# Tuning a minibinder against a PadR domain

Our target was the transcription regulator PadR N-terminal domain-containing protein from the TACK group.

Target sequence: MMFLEKISREMRERIVKGFLDIAIMAKLREGNPMSGYDVIAFVHEEFGILLSSGTVYSVLYSMERNGLVRGMWTKRKRVYKLTGRGEEIIKAVLNLIEEIQKTVKLLIGSK

Starting binder: GLEERIREIDDGFARLVASFTATKDAEEAIDLMDELADRLYRASRDDPDRPRLFARIEKEEARFLRFIKENS

Structure prediction before any mutation:
Amino acid sequence: MMFLEKISREMRERIVKGFLDIAIMAKLREGNPMSGYDVIAFVHEEFGILLSSGTVYSVLYSMERNGLVRGMWTKRKRVYKLTGRGEEIIKAVLNLIEEIQKTVKLLIGSK
Amino acid sequence: GLEERIREIDDGFARLVASFTATKDAEEAIDLMDELADRLYRASRDDPDRPRLFARIEKEEARFLRFIKENS
Repeated sequence: MMFLEKISREMRERIVKGFLDIAIMAKLREGNPMSGYDVIAFVHEEFGILLSSGTVYSVLYSMERNGLVRGMWTKRKRVYKLTGRGEEIIKAVLNLIEEIQKTVKLLIGSK
Repeated sequence: GLEERIREIDDGFARLVASFTATKDAEEAIDLMDELADRLYRASRDDPDRPRLFARIEKEEARFLRFIKENS
């Protein structure tokens, strides 16, 4: 069903974009710093969504500005790692997973 | 102005093309593009012409990736 597959993909992309900062923090908790292109690769592998680099870097810069991640230079590229505040935030978010699910259901009119 | 910012973007990617042409190391080239893109997006984030600058960076990224693929 090509039509329904197109809609499903578009909705998945909107959800991933809307929670991209959370997804990045959750992945960074696993211990490996990521560049913007590492995030693009991660999201593609995990969700089948190919995000634009501008979208990804915008989110990373916003997270850095808010103190959730910190950029650091490696030999050839800049990568981002979770700060102490970022760790606190993602832990809190994961404890609210049921409330997040409930809010989404109310938003789209499903109970 | 905007023209000078766009020239800076184009010059950065021209340097990436030159570097890849000299080394033929696609993995290094992608890492260098990743670093350049981070710098360019960061410099452009609060610019009044951000949408145009972001679009240019994305266009040049796609062009460079295509160039690497065609010359690897």

Every complex we will discuss was modelled, so structures and binding outcomes alike are predictions rather than measurements.

## 1. M33L

Let's begin in the binder's second helix, where Met33 rested against target Tyr37. In the model, M33L made the binder stickier toward the target. Leucine met the same ring, although binder Glu61 stopped packing there. Perhaps the less flexible leucine cost less to hold in place. This candidate became the template, the design we built on until something bettered it.

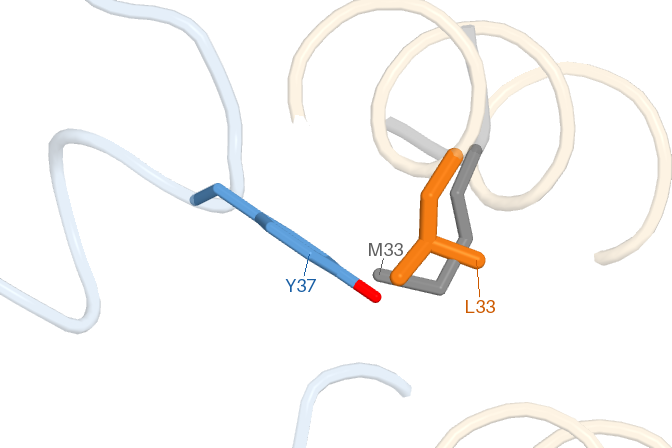
M33L beside target Tyr37, with the old side chain gray, the new one orange and the target blue. Only one of the repeated predictions is pictured each time, with dashes for its possible hydrogen bonds; the text follows the consensus of the predictions, so the two can differ.

## 2. I30M

A turn earlier, I30M replaced an isoleucine that only grazed target Tyr37. Predicted affinity stayed about level with the template. Methionine did settle against the ring, but the extra contact apparently bought little, and Ile30 stayed.

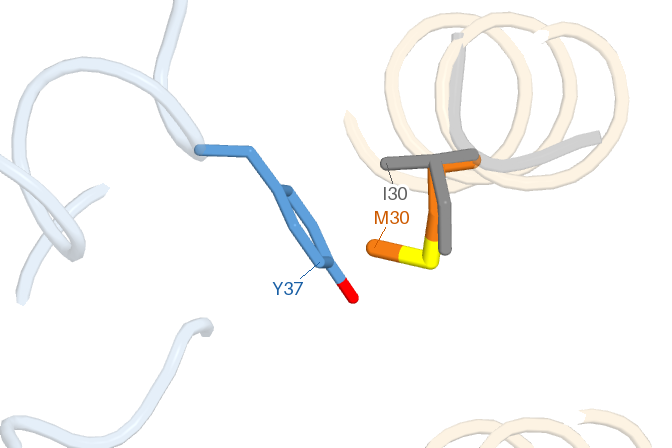
I30M beside target Tyr37.

## 3. Y41Q

Farther along helix 2, Y41Q replaced a tyrosine that lay across target Ser53, Gly54, Tyr57 and Tyr61, hydrogen-bonding to Ser53 and the Gly54 backbone. The substitution severely compromised predicted affinity. The candidate could not be placed reliably, so we can only infer that glutamine's amide was no substitute for a broad ring tipped with a hydroxyl.

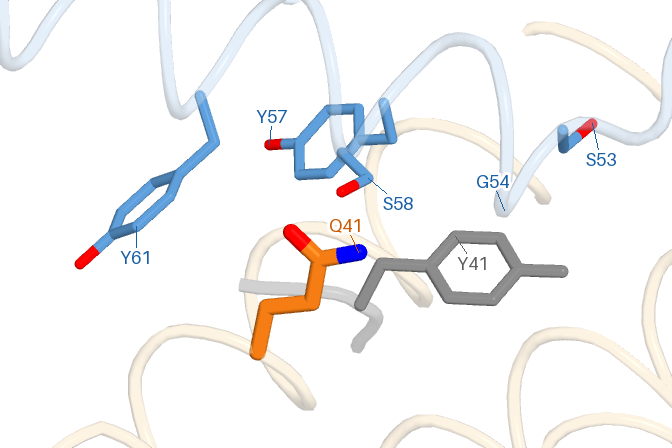
Y41Q with target Ser53, Gly54, Tyr57 and Tyr61.

## 4. E58L

Over in helix 3, Glu58 merely brushed target Ser52, Ser53 and Gly54. In this binder, E58L sharply reduced predicted binding. No trustworthy pose emerged. Leucine may have suited that polar patch poorly, but such faint contacts did not explain so large a loss.

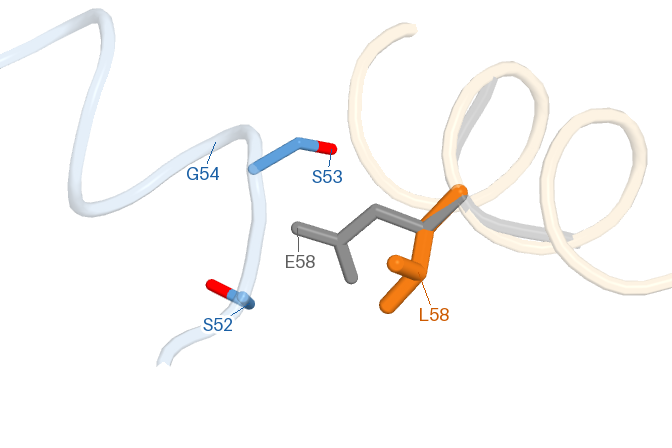
E58L laid onto the template's pose, near target Ser52, Ser53 and Gly54.

## 5. Y41T and R42Q

This candidate paired Y41T, at the tyrosine spanning target Ser53 to Tyr61, with R42Q next door. Binder Arg42 leaned on target Tyr61 and Arg78, formed a salt bridge with Glu64, and hydrogen-bonded to Tyr80 and, through backbone, Tyr61. When binding was computed, the pair hurt it badly. The model gave no dependable arrangement. Losing either the ring or the charge could have mattered, and we could not separate them.

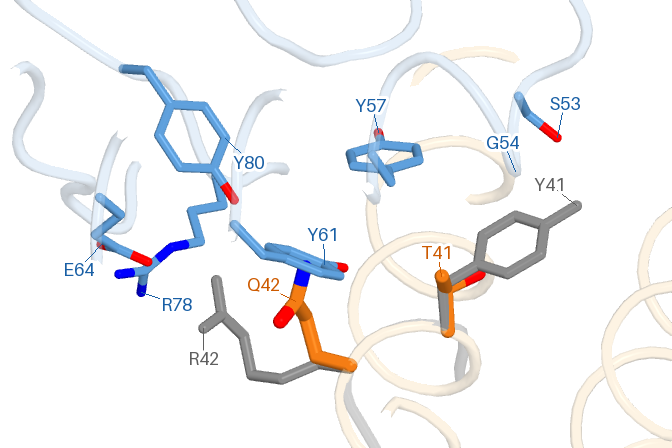
Y41T and R42Q laid onto the template's pose, with target Ser53, Tyr57, Tyr61, Glu64 and Tyr80.

## 6. E61V

Back in helix 3, Glu61 hydrogen-bonded to target Tyr37 and Ser53. E61V rendered the modelled binder far less sticky. Its placement became uncertain, plausibly because a short hydrocarbon offered those target residues no hydrogen-bonding partner.

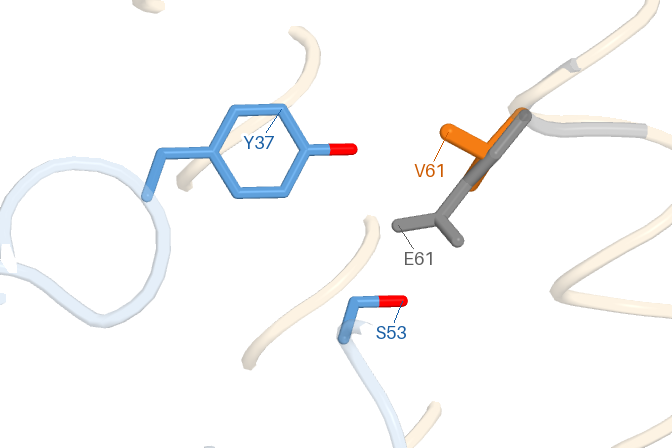
E61V laid onto the template's pose, beside target Tyr37 and Ser53.

## 7. R42I

Now Arg42 changed alone, with R42I removing the side chain that linked target Glu64 and Tyr80. Predicted affinity fell far below the template's. The binder shifted, with isoleucine against target Trp73 and Arg78, while target Arg76 traded binder Glu28 and Asp31 for Glu35. The new packing apparently could not replace arginine's reach and polar bonds.

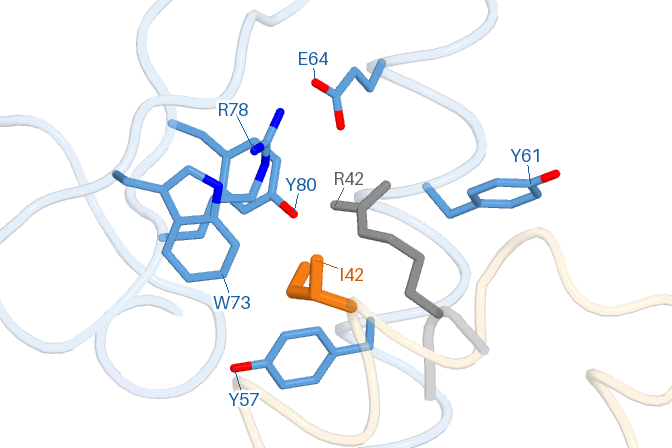
R42I with target Tyr61, Glu64, Trp73, Arg78 and Tyr80.

## 8. A18E and D34E

Here A18E changed a helix 1 residue with no steady target partner, while D34E lengthened an acid in helix 2. Asp34 hydrogen-bonded to target Ser35 and Tyr57, touched Tyr37 and paired with the charge of Lys77. Together, the substitutions compromised predicted affinity.

Glu18 found no steady partner either. Glu34 kept target Ser35 and reached the Tyr37 backbone, but lost the Tyr57 bonds and the salt bridge. The extra length was the likelier culprit, though neither substitution was tested alone.

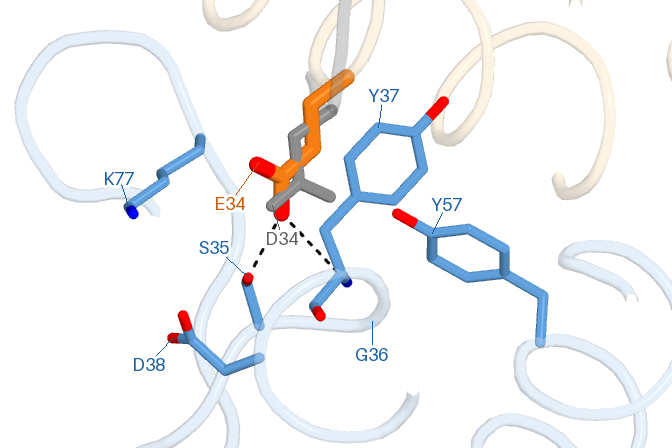
D34E with target Ser35, Tyr37, Tyr57 and Lys77.

## 9. D38Y

One turn on, binder Asp38 sat against target Tyr57 and Arg78 and hydrogen-bonded to Tyr61 and Tyr80. In this candidate, D38Y reduced predicted binding. Tyrosine reached target Trp73 and bonded to Arg78, but gave up the bonds to Tyr61 and Tyr80. A compact acid probably fitted better among those hydroxyls, close to a positive charge.

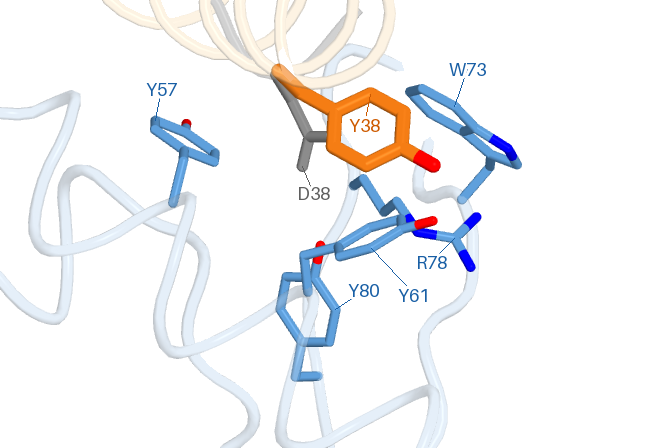
D38Y with target Tyr57, Tyr61, Trp73, Arg78 and Tyr80.

## 10. R42S

With R42S, a small polar residue replaced the arginine that reached target Glu64 and Tyr80. Binding was modelled, and the substitution hurt it greatly. Serine kept only the backbone hydrogen bond with target Tyr61, and binder Glu28 and Asp31 let go of target Arg76. Taken with isoleucine, this suggested that the site needed arginine's length and charge.

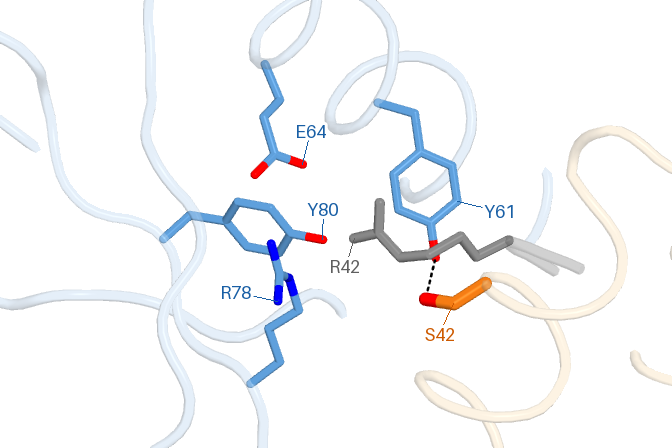
R42S with target Tyr61, Glu64, Arg78 and Tyr80.

## 11. E28D

Near the start of helix 2, Glu28 lay against target Arg76. E28D left the binder about as sticky as before in the prediction. Aspartate formed a salt bridge with that arginine while binder Asp31 lost its own, so the changes may have cancelled. The template kept Glu28.

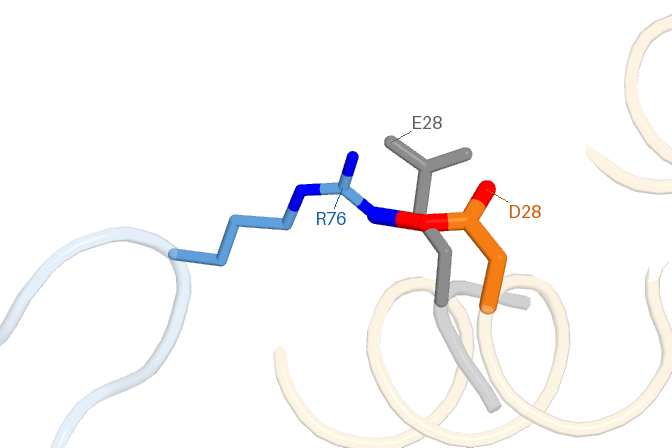
E28D beside target Arg76.

## 12. D34L

Next, D34L put a hydrocarbon where aspartate bonded to target Ser35, Tyr57 and Lys77. Computed affinity dropped steeply from the template's. The binder adopted a different pose, with Leu34 against target Tyr61, Glu64 and Arg65. The aspartate's polar network had presumably helped set where the helix docked.

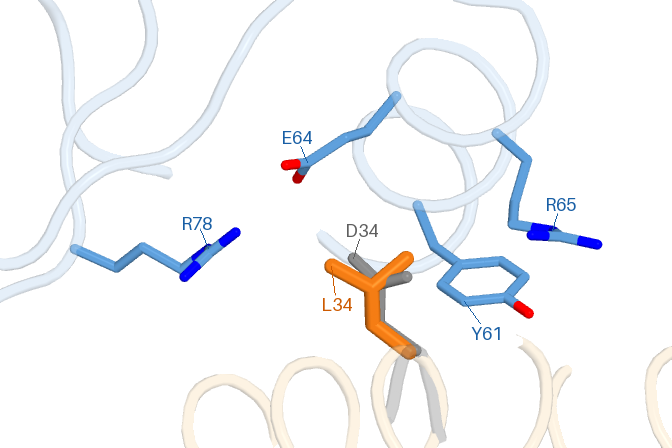
D34L with the old binder laid onto the new pose, near target Tyr61, Glu64 and Arg65.

## 13. L33F

L33F offered target Tyr37 an aromatic neighbour in place of the leucine resting on it. The substitution compromised expected affinity. Phenylalanine still met the ring, but binder Asp34 lost its bonds to target Tyr57 and came near the like-charged target Asp38. The added bulk seems to have disturbed the polar contacts next door.

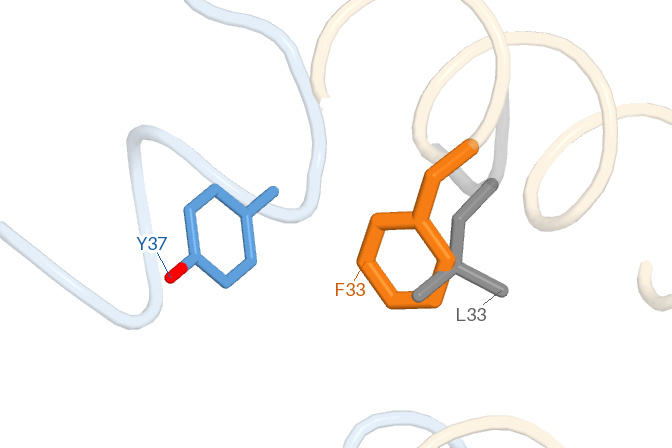
L33F beside target Tyr37.

## 14. A37L

Midway along helix 2, binder Ala37 scarcely reached target Tyr37, Tyr57 and Tyr61. In this binder, A37L boosted predicted binding. Leucine nestled against target Tyr37 and Tyr57, and binder Asp34 gained a bond to the target's Tyr37 backbone. Filling the space by those rings probably outweighed the contacts that binder Asp38 and Tyr41 lost with target Tyr61. The template now carried Leu33 and Leu37.

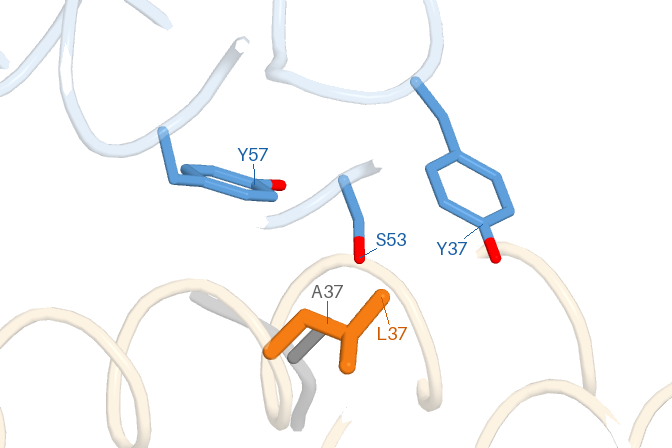
A37L with target Tyr37, Ser53 and Tyr57.

## 15. L33Q and D34S

L33Q replaced the leucine on target Tyr37, and D34S the acid tied to target Ser35, Tyr37, Tyr57 and Lys77. Evaluated together, they hurt predicted binding badly. Glutamine made no lasting contact, and serine held only target Tyr57. Both lost packing and lost polar bonds could have contributed, in unknown shares.

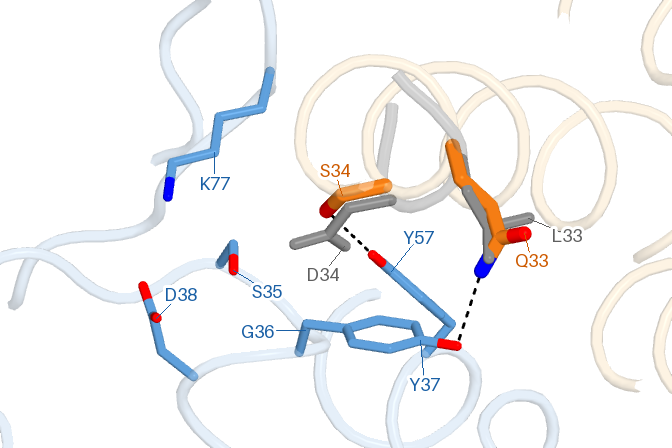
L33Q and D34S with target Ser35, Tyr37, Tyr57 and Lys77.

## 16. L33F alongside Leu37

L33F came up again, replacing the leucine against target Tyr37, this time with binder Leu37 nearby. It made the modelled binder less sticky. Phenylalanine kept the ring contact, but binder Asp34 lost backbone hydrogen bonds and again approached target Asp38. Seeing this on both templates strengthened the inference that phenylalanine was too bulky here.

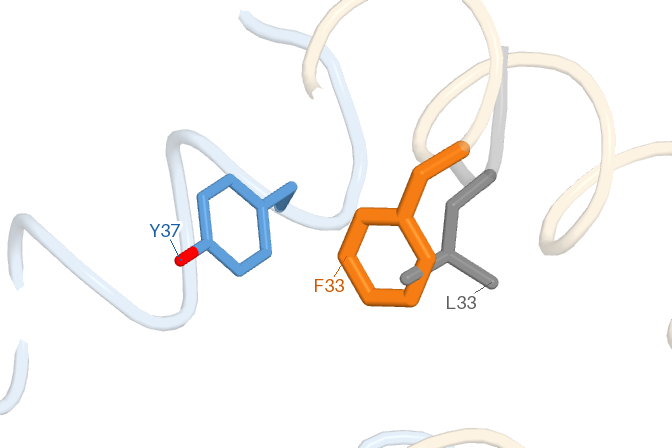
L33F next to target Tyr37.

## 17. E35G and R45M

Both substitutions lay in helix 2. E35G removed a glutamate that touched target Trp73 and Lys77 and bonded to the Arg78 backbone, while R45M replaced an arginine resting on target Tyr61. Predicted affinity improved over the template, and both were carried forward.

Glycine only skimmed the target, and binder Asp34 lost its salt bridge, but methionine lay against target Ser58 as well as Tyr61. It may have helped by packing better, or by removing a positive charge that sat near target Arg65 in the starting design. Without separate candidates, neither substitution could take the credit.

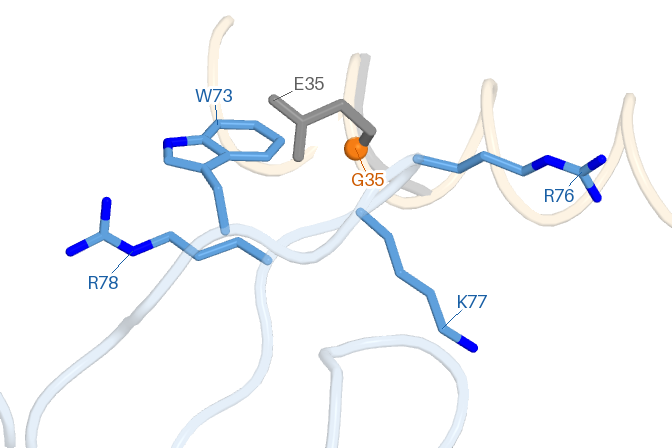
E35G with target Trp73, Arg76, Lys77 and Arg78.

## 18. E61K

E61K reversed the charge of the helix 3 glutamate bonded to target Tyr37 and Ser53. The substitution compromised predicted affinity. Lysine held on to target Ser53 alone, and binder Tyr41 lost its bonds to target Ser53 and Gly54. As with valine, the likely problem was the missing carboxylate, which could accept hydrogen bonds where lysine's side chain could only donate them.

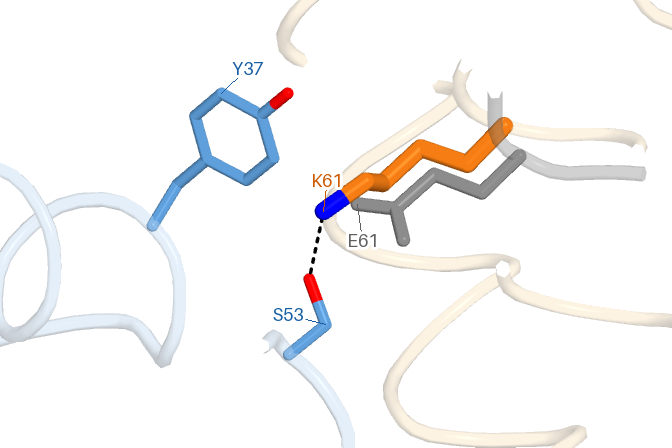
E61K beside target Tyr37 and Ser53.

## What this target wanted from a binder

The best design was candidate 17, carrying M33L, E35G, A37L and R45M, and its predicted binding was far better than the starting binder's.

Final sequence: GLEERIREIDDGFARLVASFTATKDAEEAIDLLDGLLDRLYRASMDDPDRPRLFARIEKEEARFLRFIKENS

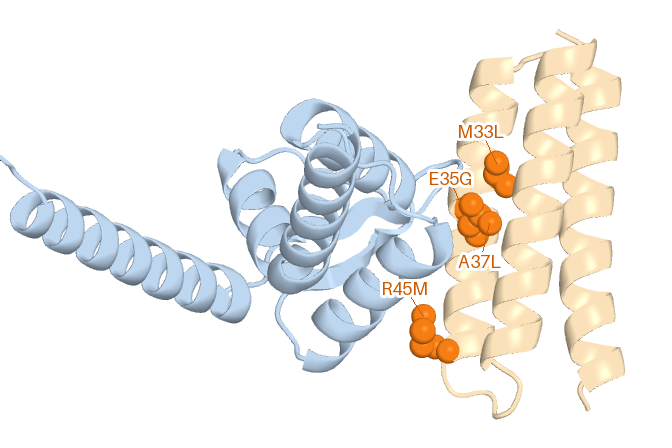
The final complex, with the target pale blue, the binder pale orange and side chains that differ from the start as orange spheres.

So what did the predictions favor? Binder helix 2 carried most of the interface, through a closely matched set of polar contacts. Short acids at 34 and 38 bonded to target Ser35, Tyr57 and Tyr80. Binder Tyr41 covered target Ser53, Gly54 and Tyr57, and binder Arg42 stretched to target Glu64 and Tyr80. Helix 3 supported them with glutamates at 58 and 61, near target Gly54, Ser53 and Tyr37.

Around these, the predictions favored medium-sized hydrophobic side chains on the target's tyrosines: leucine at binder positions 33 and 37, and methionine at 45, at least when accompanied by glycine at 35. There was some latitude at the edge, where position 28 accepted either acid and position 30 either isoleucine or methionine.

The models argued against aromatic bulk at binder positions 33 and 38, hydrocarbons at 34, 58 and 61, a positive charge at 61, and giving up Tyr41 or Arg42. In these predictions, new packing paid off only when the main polar anchors stayed in place.